The target is an ECF-subfamily RNA polymerase sigma-70 factor from Bacteroidales, possibly a single domain of it: MIEHEEFIITQLKEGNESAYRYLYDKYYVRLCRVAKLYTGDNYVSENLVGDLVFYLWENRESISIHSSLSSYLFTSIRNRCLNYLQQSSVVHEARLPSTATEMLENMSVEPESSPLGVIIEKELEQKINDSIEHLPVECRNVFKLSRFENLSYDEIAERLDISSNTVRYHIKNALSTLRTNLREYMTLFF

The starting design, our first reference, is a 65-residue minibinder: MKRIRELSEEEAVRKARLALRYLAVTGEDSDDMKRFIRRQRRAVNEDPASARIVLLRVYAKAAAQ

The predicted pose of the binder on its target:
Amino acid sequence: MIEHEEFIITQLKEGNESAYRYLYDKYYVRLCRVAKLYTGDNYVSENLVGDLVFYLWENRESISIHSSLSSYLFTSIRNRCLNYLQQSSVVHEARLPSTATEMLENMSVEPESSPLGVIIEKELEQKINDSIEHLPVECRNVFKLSRFENLSYDEIAERLDISSNTVRYHIKNALSTLRTNLREYMTLFF
Amino acid sequence: MKRIRELSEEEAVRKARLALRYLAVTGEDSDDMKRFIRRQRRAVNEDPASARIVLLRVYAKAAAQ
Repeated sequence: MIEHEEFIITQLKEGNESAYRYLYDKYYVRLCRVAKLYTGDNYVSENLVGDLVFYLWENRESISIHSSLSSYLFTSIRNRCLNYLQQSSVVHEARLPSTATEMLENMSVEPESSPLGVIIEKELEQKINDSIEHLPVECRNVFKLSRFENLSYDEIAERLDISSNTVRYHIKNALSTLRTNLREYMTLFF
Repeated sequence: MKRIRELSEEEAVRKARLALRYLAVTGEDSDDMKRFIRRQRRAVNEDPASARIVLLRVYAKAAAQ
């Protein structure tokens, strides 16, 4: 996954259309959702994401991506959203430190008072519990010790009388399963 | 949709705890993430008035992941 995207980064710098389609197919909607969490406005959010994509194209030969493609894109869109919010508050006489805090607090969530909000939160709580309990017993035990009791891999290995590599294997598998099962709830946070 | 600043303290606490649970089971396996979650849980438990800011921090952390 990460190694594939390093190739994509190279192709973006070369101006390869397939790389820009990959970026759109995988990231565009997610970037817009994140931008909307900051701005609260679909049109502004789409414009900021569009500006980011256009900036990448225009400056493709000189850009330097030192982190993963994902980290670069989401850091970039967050910074653009924060700049937008600062400019908007300056027009309205607000000053940066307290205005930036207030603008970050303007991010929107589904309220408990709405029937949809109550259903989604109850469903997520149940799905988290069910997903953990449906893990294979050894995988579940390792995951719970790591994530809820905060034991190191070495401490888990000692307690369960297994190797540290086996612990890593179980954690990797648990995370893969949980991320897949809970992926549809990501919109609560993006 | 409702803005975070418009949430009641009680509602913000519940949402922050749920967001922290989601991050605890889906987040990256790193010491930085574990410390972040522990600190934010402590903040909500010891100072419920901070829950709106905790929720904002959790959303930002999840987006950066």

The binder's N-terminus initially runs along the target's Glu105 to Pro111. Its first helix meets a hydrophobic patch around the target's Ile128, Phe143 and Phe148, with backbone hydrogen bonds to nearby Arg147 and Arg179. All structures and binding changes here are computed, and none has been checked by measurement.

The first variant changes leucine 18 to glutamate in helix 1, where the leucine lies against the target's Glu121, Leu124 and Glu125. It is predicted to bind far less strongly than the reference. No reliable pose emerges; in this arrangement, a carboxylate between two target glutamates is probably costly.

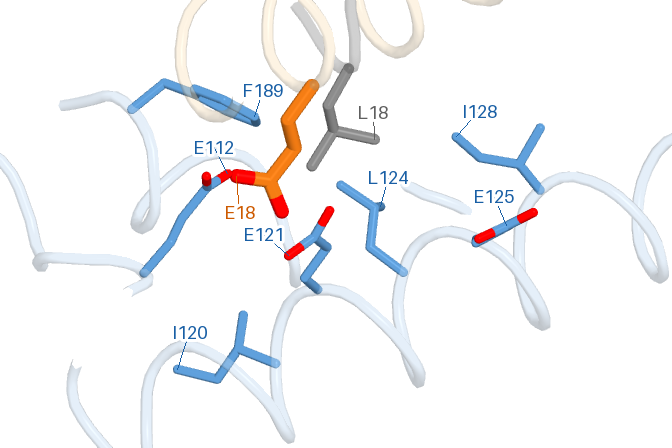
Leucine 18 to glutamate near the target's Glu121, Leu124 and Glu125, with the old side chain gray, the new one orange and target residues blue. Only one of the repeated predictions is pictured each time, with dashes for its possible hydrogen bonds; the text goes by what most predictions agree on, which may be fewer bonds.

Next come arginine 5 to glutamine, arginine 21 to proline, glutamate 28 to arginine and alanine 60 to glutamine. The arginines hydrogen-bond to the target's Glu105, Asn106 and Asn129; the other two residues only graze it. Compared with the reference, this binder shows a large loss of predicted affinity. Its placement becomes uncertain. Proline could disrupt helix 1, but no edit is isolated.

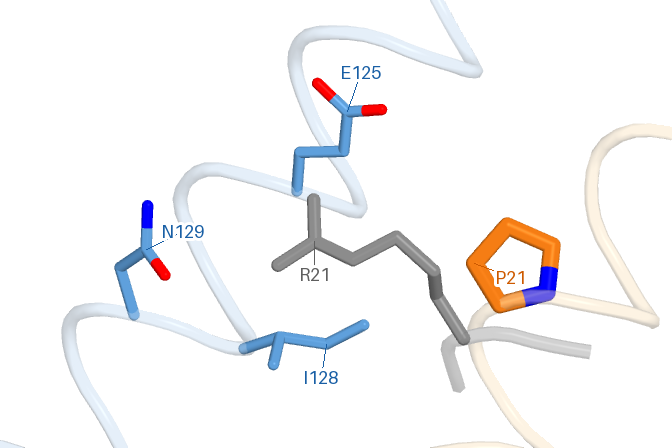
Arginine 21 to proline beside the target's Glu125, Ile128 and Asn129.

Alanine 64 to lysine, at a helix 3 position without lasting target contact, is worth a look: it hardly moves predicted binding. The lysine finds no partner either, and a few contacts lapse elsewhere.

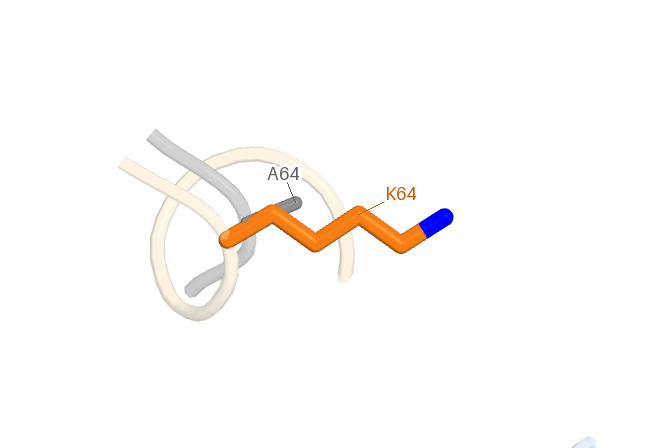
Alanine 64 to lysine, with no target residue close enough to draw.

Threonine 26 to phenylalanine alters a helix 1 residue that touches the target's Leu182 and hydrogen-bonds through its backbone to Arg179. This binder falls far short of the reference in the prediction. It has no dependable pose, perhaps because the ring cannot fit while that bond holds.

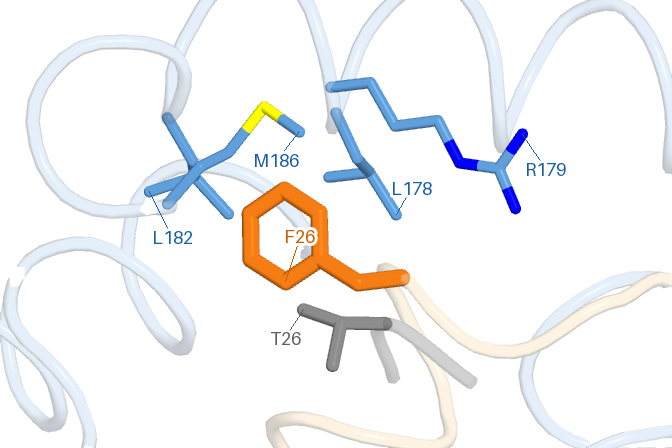
Threonine 26 to phenylalanine among the target's Leu178, Arg179, Leu182 and Met186.

Arginine 5 to serine shortens the loop residue bonded to the target's Glu105 and Asn106. The computed verdict is roughly neutral for binding. Serine touches the target's Leu104, while the binder's Arg3 picks up Glu105, possibly compensating.

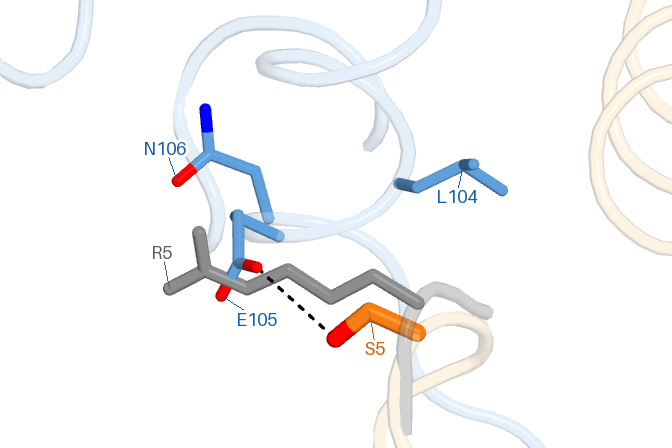
Arginine 5 to serine near the target's Leu104, Glu105 and Asn106.

Valine 25 to isoleucine adds a carbon to a side chain nestled against the target's Ile128, Phe143 and Phe148. I read the prediction as a plain loss for binding. The model cannot place this binder reliably, suggesting that the pocket is sensitive to shape as well as hydrophobicity.

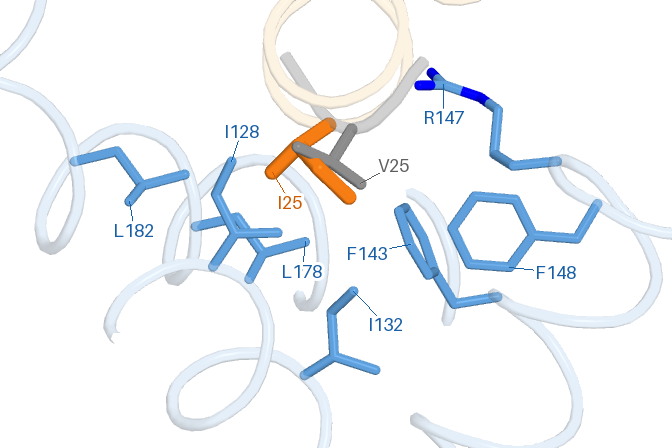
Valine 25 to isoleucine by the target's Ile128, Phe143 and Phe148.

Serine 50 to leucine changes a helix 3 residue with no persistent target contact. This variant is expected to bind more strongly and becomes the reference. Leucine makes no lasting contact either, though the binder's Ala62 now reaches the target's Met186. Leucine may stabilize the helix, but the contacts do not explain the gain.

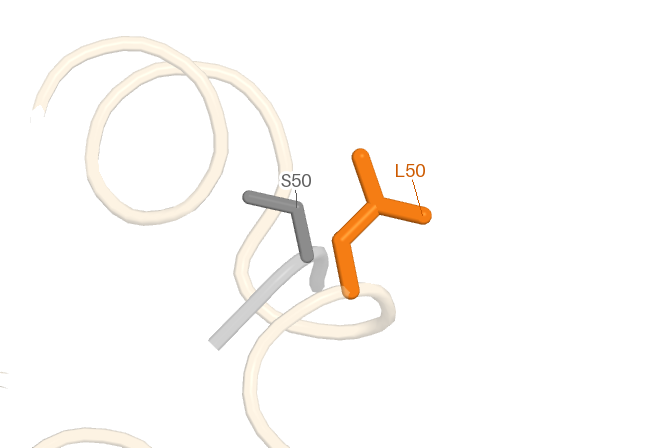
Serine 50 to leucine, with no target residue within drawing range.

Glycine 27 to alanine falls in the loop after helix 1, where the backbone bonds to the target's Arg147. Relative to the reference, predicted affinity drops. Alanine bonds to both Arg147 and Arg179, while the binder's Thr26 loses its packing against the latter. The methyl may strain the turn in this setting.

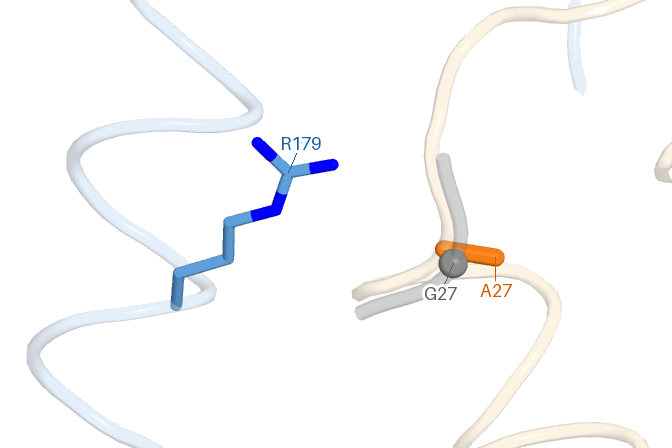
Glycine 27 to alanine beside the target's Arg179.

The next variant combines alanine 19 to leucine, aspartate 47 to asparagine, alanine 60 to arginine and alanine 63 to methionine. Ala19 touches the target's Phe189 and Phe190, Ala63 skims its Met186, and the others lack stable contacts. Together the edits improve predicted binding, and all four are carried forward. The pose shifts: Leu19 meets the target's Met186 and Phe190, Asn47 its Glu17, Tyr20 and Trp57, and Arg60 forms a salt bridge with its Asp51. Met63 has no regular partner. Engaging this additional surface probably helps, though no single edit can take the credit.

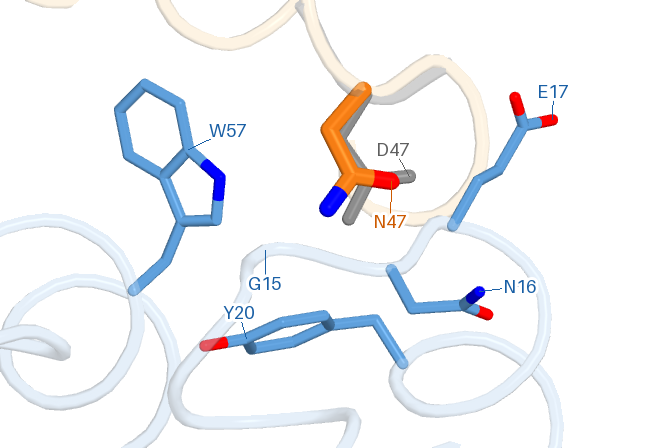
Aspartate 47 to asparagine near the target's Glu17, Tyr20 and Trp57.

Leucine 18 to glutamate now returns, with the leucine contacting the target's Glu121, Leu124, Glu125 and Phe189. The binder is predicted to outbind the reference and replaces it. Glu18 only brushes the two glutamates, while the binder's Val25 gains the target's Ile132 and its N-terminal contacts rearrange. The shifted pose may let the charge sit clear, which would explain the opposite result earlier, though not the gain itself.

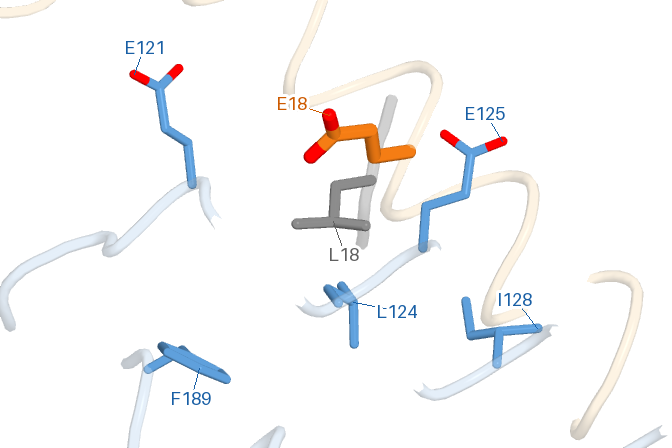
Leucine 18 to glutamate beside the target's Glu121, Leu124, Glu125 and Phe189.

Arginine 57 to aspartate reverses a helix 3 charge that pairs with the target's Asp51, on a side chain that also lies against its Phe54. The computed effect is destabilizing for binding. Both interactions disappear, and the aspartate sits near Asp51, where repulsion is likely.

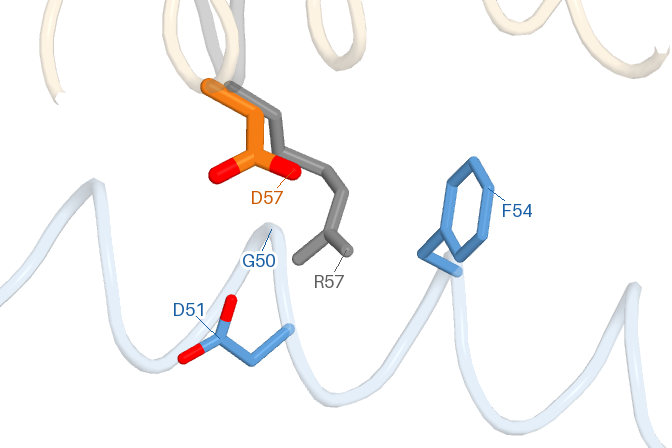
Arginine 57 to aspartate by the target's Gly50, Asp51 and Phe54.

Alanine 24 to serine comes with glycine 27 to alanine. Both original backbones bond to the target's Arg147, and the glycine also to Arg179. As I see it, the pair makes little difference to predicted binding. The Arg147 bonds survive, while position 27 loses Arg179. Either the serine or the changed background may be why alanine is tolerated here.

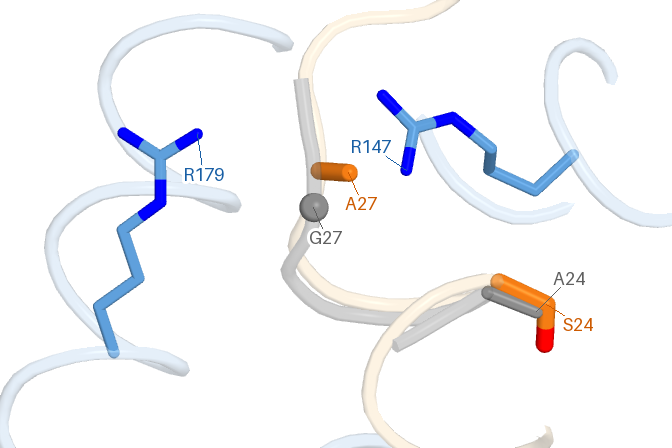
Alanine 24 to serine and glycine 27 to alanine near the target's Arg147 and Arg179.

Another variant joins tyrosine 22 to isoleucine, alanine 24 to tyrosine, valine 25 to phenylalanine and isoleucine 53 to alanine. On the target, Tyr22 touches Ile128, Leu182 and Met186, Ala24 bonds to Arg147, Val25 occupies the hydrophobic patch, and Ile53 meets Tyr24, Gly50 and Val53. Modelled binding is weaker than the reference's. The pose moves: Ile22 loses the target's Ile128, Ala53 loses its Tyr24, and Phe25 keeps the patch but drops a backbone bond to Arg147. Crowding at 25 would fit the isoleucine result, but the edits cannot be separated.

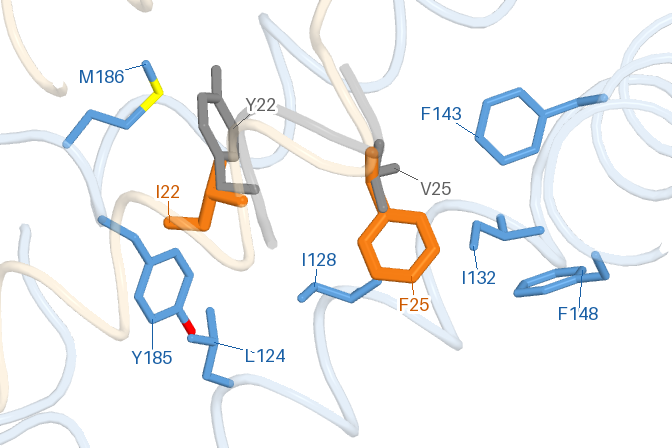
Valine 25 to phenylalanine and tyrosine 22 to isoleucine among the target's Ile128, Phe143, Phe148 and Met186.

Lysine 15 to arginine and glutamate 28 to lysine alter residues that glance off the target's Ile120 and its Arg147 and Arg179, respectively. Predicted affinity rises over the reference, and both edits are kept. Arg15 approaches the target's Glu121 and Lys28 stays near Arg179, but these marginal contacts leave the gain unexplained.

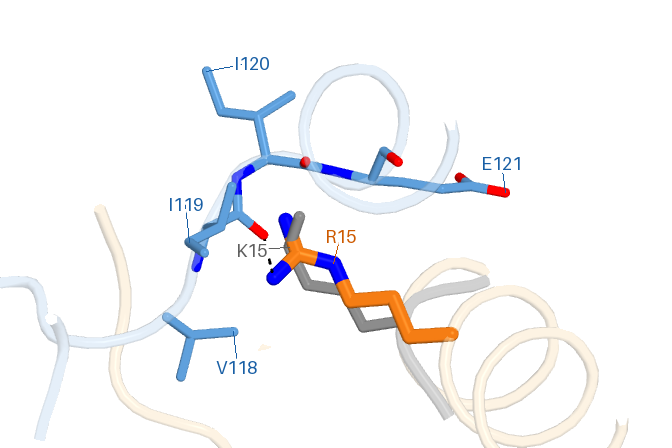
Lysine 15 to arginine near the target's Ile120 and Glu121.

Alanine 62 to glycine removes a helix 3 methyl in faint contact with the target's Met186. It leaves expected binding about where it was. The contact vanishes, so it probably contributed little.

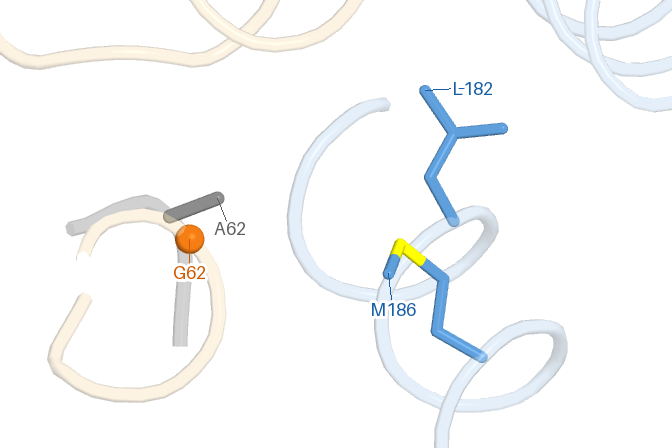
Alanine 62 to glycine near the target's Leu182 and Met186.

Arginine 57 to valine puts a short hydrophobic side chain in place of the partner of the target's Asp51 and Phe54. This binder is predicted to underperform the reference by a wide margin. No trustworthy pose remains. Since aspartate also does poorly, arginine's reach and positive charge both seem to matter.

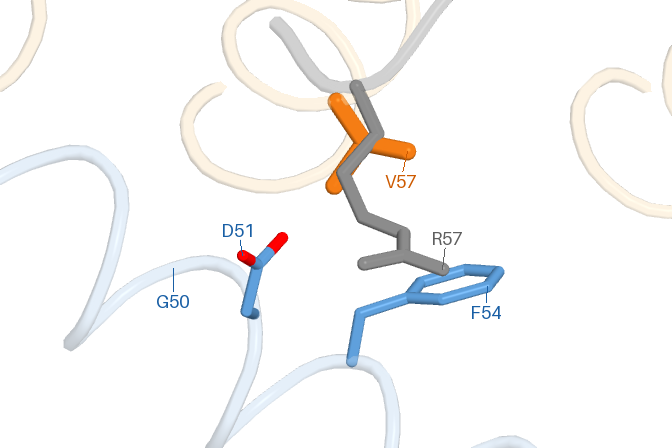
Arginine 57 to valine beside the target's Gly50, Asp51 and Phe54.

The best design overall is predicted, with a confidently modelled interface, to bind far better than the start. It carries Arg15, Glu18, Leu19, Lys28, Asn47, Leu50, Arg60 and Met63: MKRIRELSEEEAVRRARELLRYLAVTGKDSDDMKRFIRRQRRAVNENPALARIVLLRVYRKAMAQ

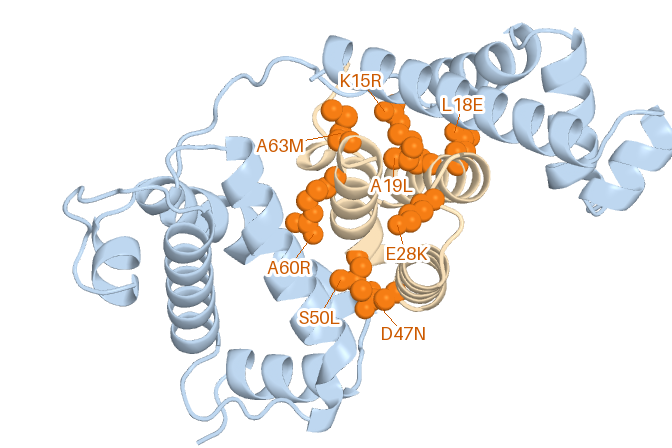
The final complex, with the target pale blue, the binder pale orange and side chains that differ from the start as orange spheres.

The predictions favor a binder that grips two surfaces of this target. On the first, they favor compact side chains at the end of binder helix 1: valine at 25 against the target's Phe143 and Phe148, threonine at 26, and backbone groups available to the target's Arg147 and Arg179. The binder's Leu19 and Tyr22 add hydrophobic contact with the target's Met186, Ile128 and Leu182.

On the second, they favor a long, positive side chain at binder position 57 for the target's Asp51 and Phe54, with Arg60 sharing Asp51. The best model also sets neutral Asn47 and hydrophobic Leu50 against the target's Tyr20 and Trp57, and Ile53 against its Tyr24 and Val53.

They argue against extra bulk at binder positions 25 and 26, and against short or acidic residues at 57. Positions 5, 62 and 64 tolerate the single edits tried, while glutamate at 18 is favored only after the pose has shifted.